Fitting a helical minibinder to a NIPSNAP domain-containing protein

This site poses a problem of mixed chemistry: the target's helices expose oily side chains, while a strand and nearby loops offer acidic groups and backbone hydrogen-bond partners. The target is a NIPSNAP domain-containing protein from an Acidobacteriota bacterium, and the binder is a 71-residue chain with three helices.

Target sequence: MTWPASVPRGVSRCLDMGEGSVCNALRHVHYGDVSMMKWKVLAAAGAIFGLVGTGWGISAQQSQSRVFELRMYKTVDGKRAELSNRFRDHTSAMFAEVGMENIGYFNAETGPDTENAFVYILGYPSLEARDEMWRELGQNQEFQRLIVAVEQSDAPLVDTIDARMLVPTNYSVLR

Starting binder: MSEIEELVEELKEILRFQLKIAKKFMPGPAFPILMYFIDIAKDYLGPYLSKEEYRETKKDFYKIFSEVMNA

This is the structural model for those sequences.
């Protein structure tokens, strides 16, 4: 029998008692969800600090095929076309300059936030190459200026970015 | 200051510190570090912030990046 991983600090006494007394005490704690979230957030922020010396310290996994990154943007209302124009006119070329492959750029037709959903796929030779290319791109002052100036203003384009790395199957045409 | 507001301010100070280290030793990681903190705000803080507070936090992270990297 395993204990929940999210037991708050100072509950060791409750572990010796019945389930009801521990659960009731935790449910009455004003800070239950926030306190646990705070600890996870600070741990996550500290973890990135330890990765700086190795260019993130992420173990490269060698692949016989490219890897891909699906990037899903939720834009501020009415900003999808402006964001798309920035990729068309500037950002996609900067990706290519550092060796990223522009696979495709898409407006969502269905699903959550459809009118504000902009999606694209990049290709990389490996996970290690992806990390190096983003570091190289991060030194590009034009790239930084195009994004940071807009997003620090009162008229940003992007609400959220979700990204996922994908490894193609051996039967995928796109490999 | 609320517990969430205190956490946001702590994250701003951690971000500022990490960016200063990156600028001094290896600036390439600076933008990826910023994006990672933006992801933290989205994934961990978003459920506890209003839409307006989330957008303000995100704007502040971008401002911190500009302040540190252009100093």
């Amino acid at each position: 029998m395993t204990w929940p991983a999210s037991v708050p600090r100072g509950v060791s006494r409750c572990l010796d008692m019945g389930e009801g007394s521990v659960c009731n005490a935790l449910r009455h704690v004003h800070y239950g969800d926030v306190s646990m979230m705070k600890w996870k957030v600070l741990a996550a922020a500290g973890a990135i600090f330890g990765l700086v010396g190795t260019g993130w310290g992420i173990s490269a996994q060698q692949s016989q095929s490219r890897v891909f990154e699906l990037r899903m943007y939720k834009t501020v209302d009415g900003k999808r076309a402006e964001l798309s124009n920035r990729f068309r006119d500037h950002t996609s070329a900067m990706f290519a300059e550092v060796g990223m492959e522009n696979i495709g750029y898409f407006n969502a037709e269905t699903g959550p936030d459809t009118e504000n959903a902009f999606v694209y796929i990049l290709g990389y030779p490996s996970l290690e190459a992806r990390d190096e290319m983003w570091r190289e791109l991060g030194q590009n002052q034009e790239f930084q200026r195009l994004i940071v100036a807009v997003e620090q203003s009162d008229a940003p384009l992007v609400d959220t970015i979700d990204a996922r790395m994908l490894v193609p199957t051996n039967y995928s045409v796109l490999r | 200051m609320s517990e969430i507001e205190e956490l946001v301010e702590e994250l701003k100070e951690i971000l500022r510190f990490q960016l200063k280290i990156a600028k001094k030793f290896m600036p390439g990681p600076a933008f990826p570090i910023l994006m990672y903190f933006i992801d933290i705000a989205k994934d961990y803080l978003g459920p506890y912030l209003s839409k307006e507070e989330y957008r303000e936090t995100k704007k502040d992270f971008y401002k911190i990046f500009s302040e540190v990297m252009n100093a």

All structures and effects on binding here are computer predictions, not measurements. Each step makes one or more replacements in the parent sequence, meaning the best binder so far, and is compared with it.

Problem. What does L7Y+Y44I+R55K, one replacement in each helix, do to the starting binder?

Solution. The predicted effect is strongly negative, and the parent sequence stays. Binder L7 originally nestles among target M37, K38, V41 and L42, Y44 rests against target V41, and R55 forms a salt bridge with target D159. The variant cannot be placed reliably on the target. Tyrosine may be too bulky for the leucine's niche, but the replacements cannot be judged separately.

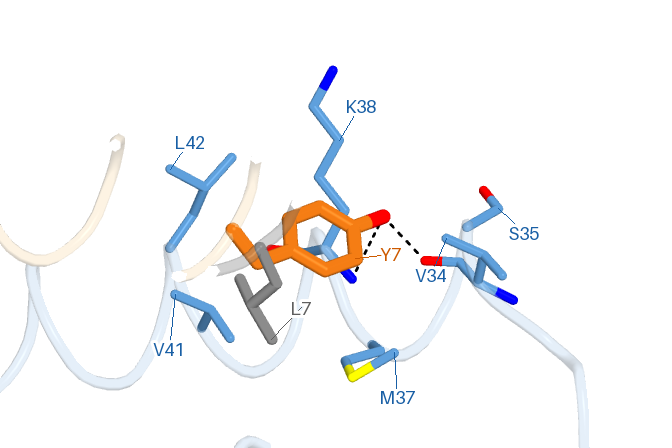
L7Y beside target M37, K38, V41 and L42, with the old side chain gray, the new one orange and target residues blue. Dashes in these pictures mark polar contacts in a single prediction; a bond that most other predictions lack is treated as absent in the text.

Problem. How does I4R+F65Y, in helices 1 and 3, fare?

Solution. It has a strongly negative predicted effect and is dropped. Binder I4 grazes target V34 and M37, and F65 lies against target Q144 and V148; afterwards, no dependable arrangement emerges. Both replacements bring polar groups toward nonpolar surface, so either could be responsible.

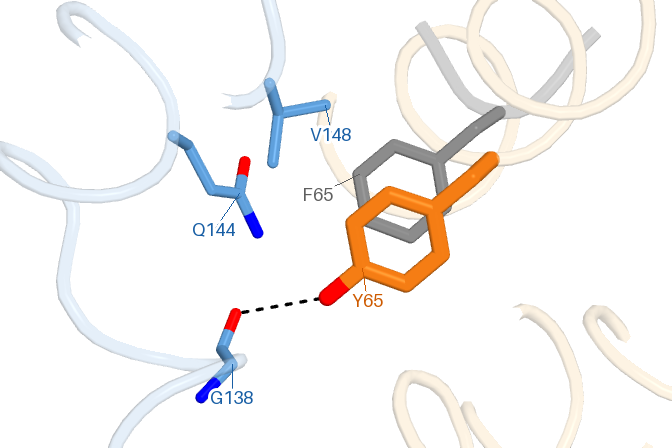
F65Y with target G138, Q144 and V148.

Problem. What follows from F31Y+I33V in helix 2, together with K59E in helix 3?

Solution. The predicted effect is strongly negative, so none is kept. In the parent sequence, F31 meets target F143 and I147, I33 brushes target I48 and V52, and K59 pairs with target D154. The variant's placement is uncertain. Glutamate could repel that aspartate, and the tyrosine hydroxyl could be costly to bury.

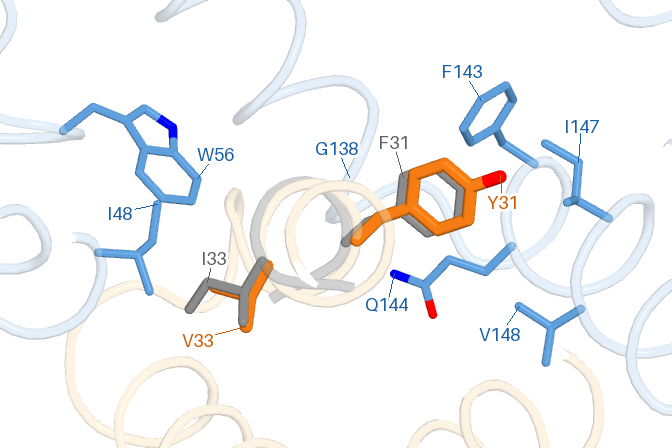
F31Y+I33V laid onto the parent's pose, with target I48, F143 and I147.

Problem. What about F31E alone?

Solution. This replacement is rejected, with a strongly negative predicted effect and no reliable placement. A carboxylate takes the place of the ring that lies against target F143 and I147, which suggests that this patch needs a nonpolar partner.

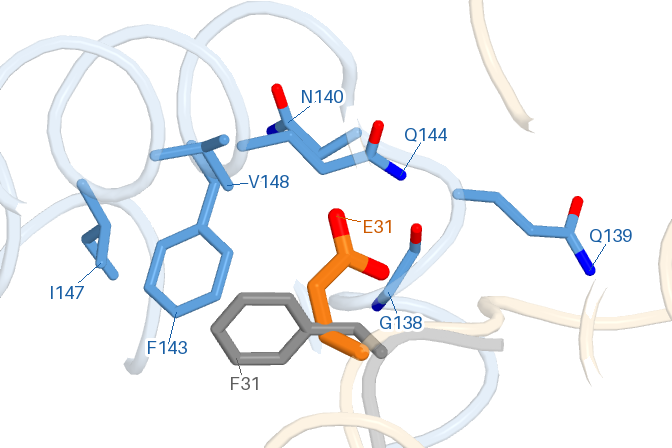
F31E laid onto the parent's pose, with target F143, I147 and V148.

Problem. What happens with Y36G in helix 2?

Solution. The predicted effect is neutral, and the parent sequence is retained. Binder Y36 covers target A44 and I48 and hydrogen-bonds to the A44 backbone, whereas glycine only skims I48. New packing by binder P32, I33 and F37, against target V52, F49 and I48 respectively, may compensate.

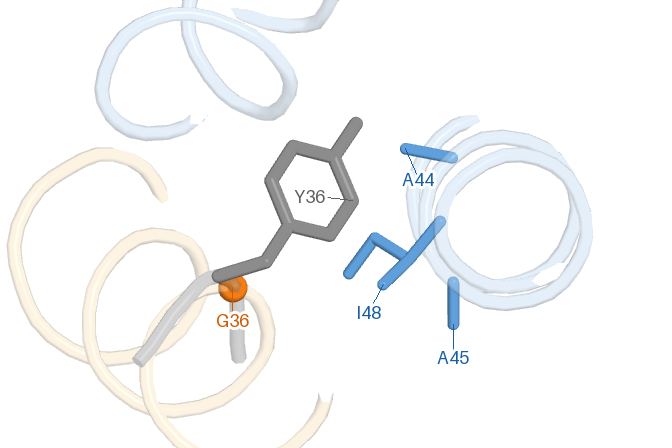
Y36G with target A44, A45 and I48.

Problem. How does the design respond to G46L, further along helix 2?

Solution. The predicted effect is positive, and G46L enters the parent sequence. Neither residue keeps a steady contact with the target, so direct packing does not explain this. The binder shifts, with Y48 reaching target Y31 and K58 bonding to the backbone of target D159. Leucine favors a helix more than glycine does and may steady the binder's shape.

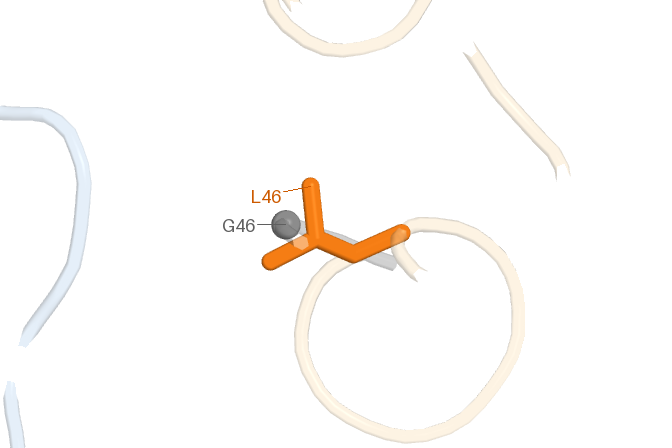
G46L, with no target residue near enough to draw.

Problem. What does G28Q, near the start of helix 2, do?

Solution. Its predicted effect is strongly negative, and glycine stays. Binder G28 just grazes target Q139, while glutamine leans on target R135. The binder moves, and its F31 trades target Q144 and I147 for W134. A side chain here plausibly pushes that ring out of its seat.

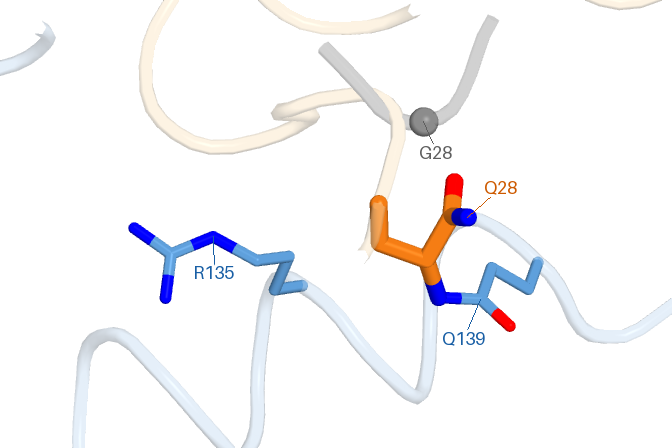
G28Q with target R135 and Q139.

Problem. How does I40W+Y48F, both in helix 2, compare?

Solution. The pair has a negative predicted effect and is set aside. Binder residue 40 moves from target A45 to V41, and residue 48 exchanges target Y31 and V34 for H30. In the shifted complex, F31 again leaves target Q144 and I147. Tryptophan's bulk or the missing hydroxyl could be the cause.

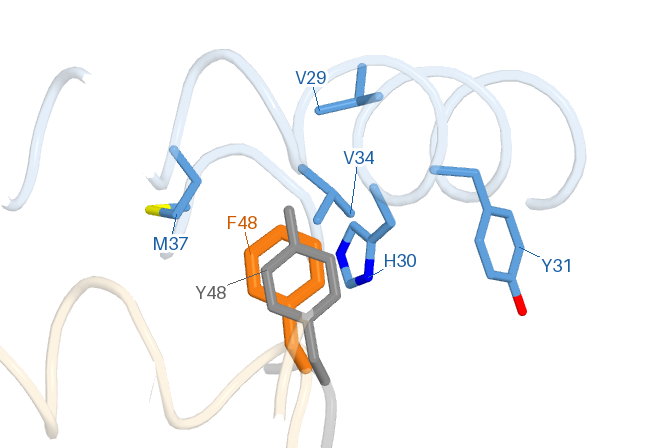
Y48F with target H30, Y31, V34 and M37.

Problem. What comes of L15M+P29L+D39N, across helices 1 and 2?

Solution. The predicted effect is neutral, leaving the parent sequence unchanged. Binder residue 15 has no lasting target contact in either form, and residue 39 stays marginal. L29 gains packing against target V52 and R135, while Y48 loses target Y31. Added contact need not improve a design.

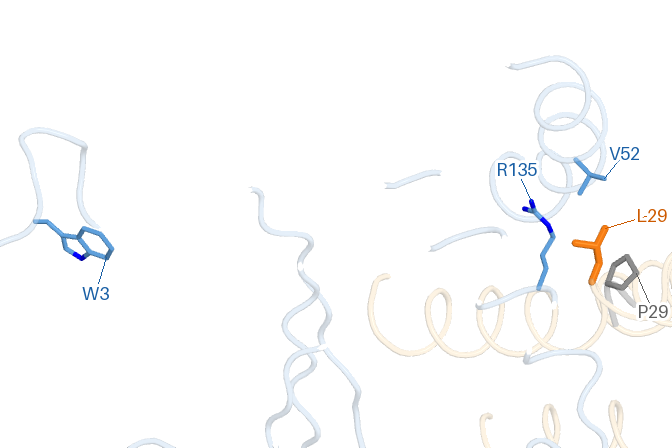
P29L with target W3, V52 and R135.

Problem. What comes of E13K+P32L+Y36H, in the same helices?

Solution. With a positive predicted effect, all three join the parent sequence. Binder residue 13 makes no steady contact before or after. P32 only brushes target W3, whereas L32 rests on target R135. H36 keeps the tyrosine's bond to the target A44 backbone and its contact with I48, and the shifted binder brings I40 against target A44. The smaller ring may allow a closer fit, but no replacement can be credited alone.

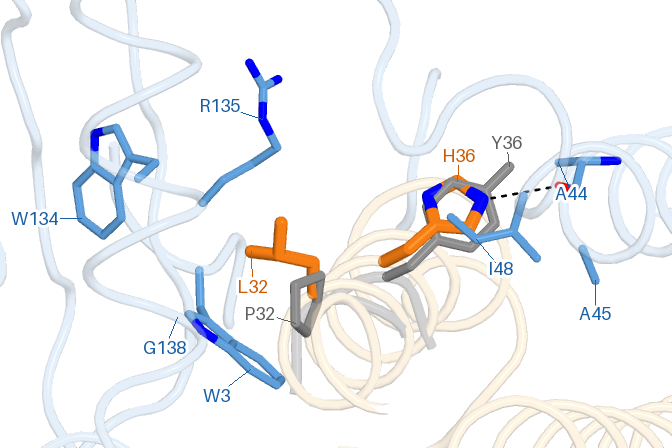
Y36H+P32L with target A44, I48 and R135.

Problem. How does G28Q behave in this new parent sequence?

Solution. The predicted effect is again strongly negative, and it is discarded. A faint contact with target Q139 becomes a faint one with R135. Binder M26 and P29 also engage target R135, but F31 loses target G138, Q144 and I147, supporting the idea that glycine lets this ring settle.

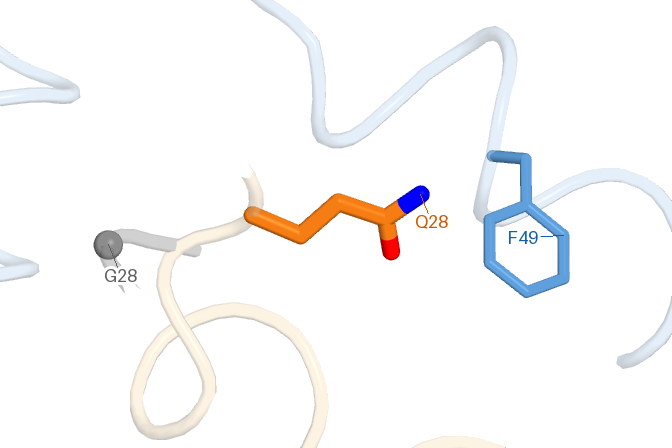
G28Q, with the old binder laid onto the new pose and target F49 drawn.

Problem. What does H36M+P47N+K59Q, in helices 2 and 3, bring?

Solution. This step is strongly negative in predicted effect and is not adopted. Binder M36 touches target I48 and V52 but lacks the bond to A44, and residue 47 remains off the interface. Q59 replaces the salt bridge to target D154 with hydrogen bonds to that residue and the neighboring backbone. Since Y36G gives up the A44 bond without evident cost, the lost charge or a helix reshaped without its proline may matter more.

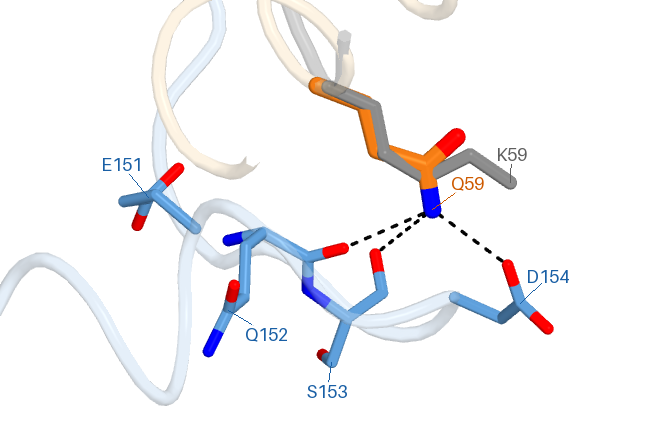
K59Q with target Q152, S153 and D154.

Problem. Where does F37Q+L46G, in helix 2, lead?

Solution. It leads to a negative predicted effect, so the parent sequence stands. Binder Q37 keeps the contact with target A45 and adds a bond to its backbone, while G46 gives up a light touch on target T160. I40 loses target A45, and K58 loses the backbone bond to target D159 that arrived with G46L. Undoing that replacement may explain the decline, though Q37 could contribute.

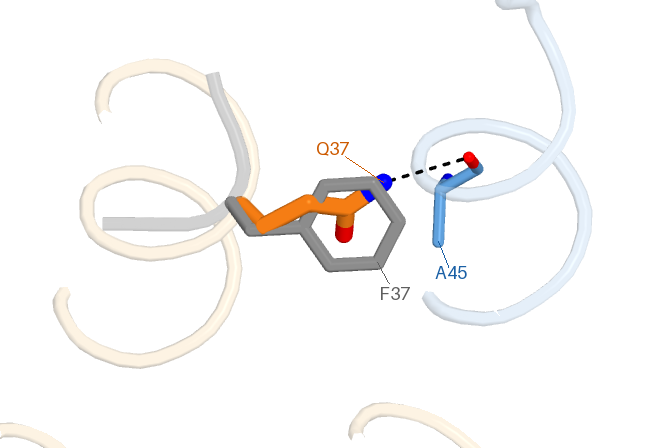
F37Q with target A45.

Problem. What is the effect of I14L+F37E+K51L, spread over all three helices?

Solution. The predicted effect is strongly negative, and none carries forward. Binder L14 sits more firmly on target A45 than isoleucine does, and L51 grazes target D159, but E37 nearly loses the phenylalanine's hold on A45. Binder L7 also leaves target M37. A charge beside the nonpolar target helix is a plausible but unproven cause.

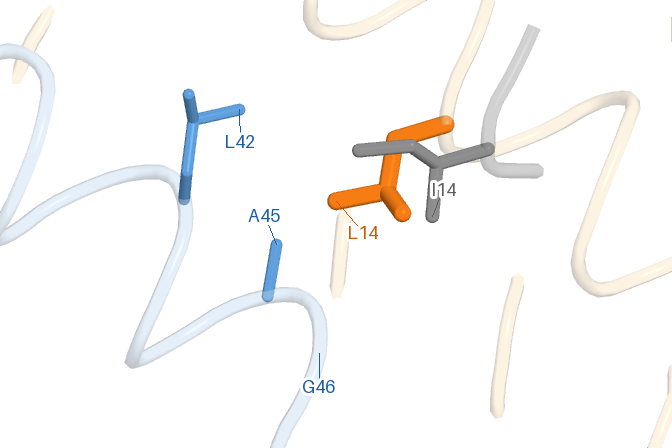
I14L with target L42, A45 and G46.

Problem. What does Y48F do by itself?

Solution. Its predicted effect is negative, so tyrosine remains. The ring still meets target V34 and M37 and adds H30, while binder R55 loses target V76. The hydroxyl appears useful, although the contacts do not reveal why.

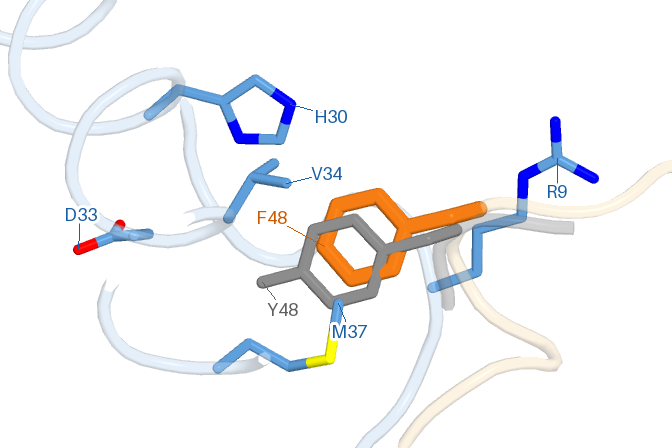
Y48F with target H30, V34 and M37.

Problem. How does L32M+K42Q, in helix 2, turn out?

Solution. The predicted effect is positive, and both enter the parent sequence. Binder residue 32 exchanges packing on target R135 for light contact with W134 and G138. Residue 42 stays against target T160 but trades its salt bridge with D162 for a bond to the I161 backbone. An amide may suit this strand well, though its share cannot be separated from methionine's.

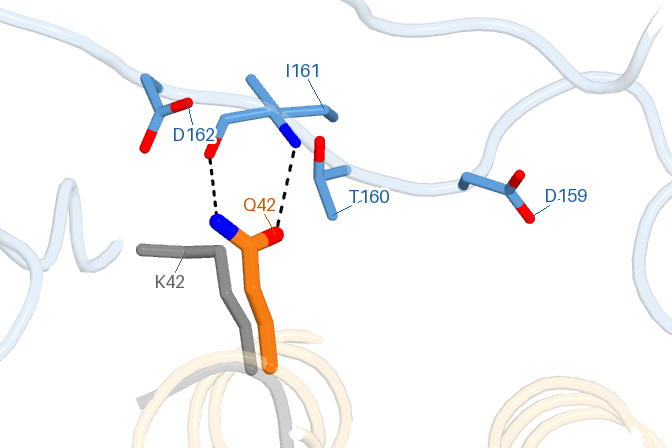
K42Q with target T160, I161 and D162.

Problem. What results from G28Q+I38V+Q42K, all in helix 2?

Solution. A strongly negative predicted effect rules this set out. Binder residue 28 moves from target Q139 toward I48 and L51, residue 38 has no steady contact either way, and K42 lacks the bond to target I161. F31 loses target Q144, I147 and V148. This echoes G28Q alone, which is probably enough to account for the result.

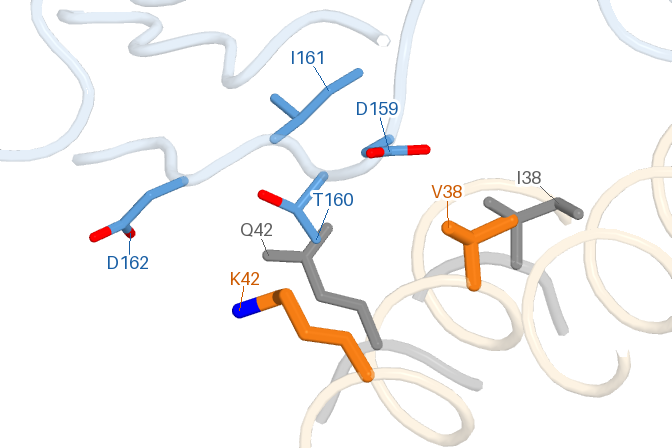
Q42K+I38V with target D159, T160, I161 and D162.

Problem. What happens with L7F+Y54Q, in helices 1 and 3?

Solution. The predicted effect is strongly negative, and the parent sequence holds. There, L7 fits among target M37, K38, V41 and L42, and Y54 bonds to the backbone of target D159. The variant has no trustworthy placement. Phenylalanine may crowd the niche, or glutamine may fall short of the strand.

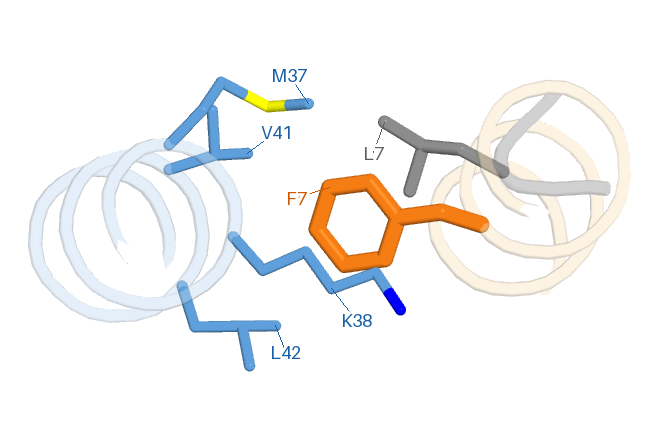
L7F with target M37, K38, V41 and L42.

The best design overall comes from step 16 and differs from the start by E13K+P32M+Y36H+K42Q+G46L. Together these have a strongly positive predicted effect, and the interface is modelled with confidence.

Final binder: MSEIEELVEELKKILRFQLKIAKKFMPGPAFMILMHFIDIAQDYLLPYLSKEEYRETKKDFYKIFSEVMNA

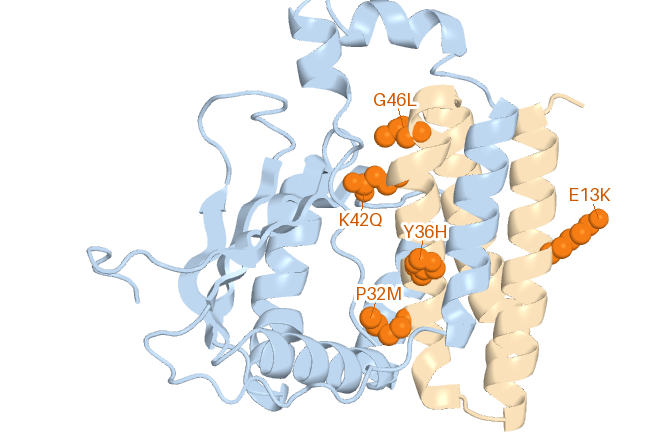
The whole final complex, with the target pale blue, the binder pale orange and side chains that differ from the start as orange spheres.

The predictions favor a binder that covers the target's helices with nonpolar and aromatic side chains. Binder F31 belongs against target F143, Q144, I147 and V148, with glycine at 28 apparently letting it sit there, and Y62 and F65 extending the patch. Binder L7, L11, F37, I40, Y44 and Y48 line the target helix from V34 to A45, with tyrosine preferred over phenylalanine at 48. Position 36 is more forgiving, and leucine is favored over glycine at 46 despite making little contact.

Along the target's acidic loop and strand, the favored design offers polar partners: Q42, Y54 and K58 bond to backbone, while R55 and K59 pair with target D159 and D154. The predictions argue most directly against glutamine at 28, glutamate at 31 and phenylalanine at 48. Less certainly, because these replacements come only in combination, they also discourage aromatic rings at 7, tryptophan at 40, polar residues at 37 and loss of the positive charge at 59.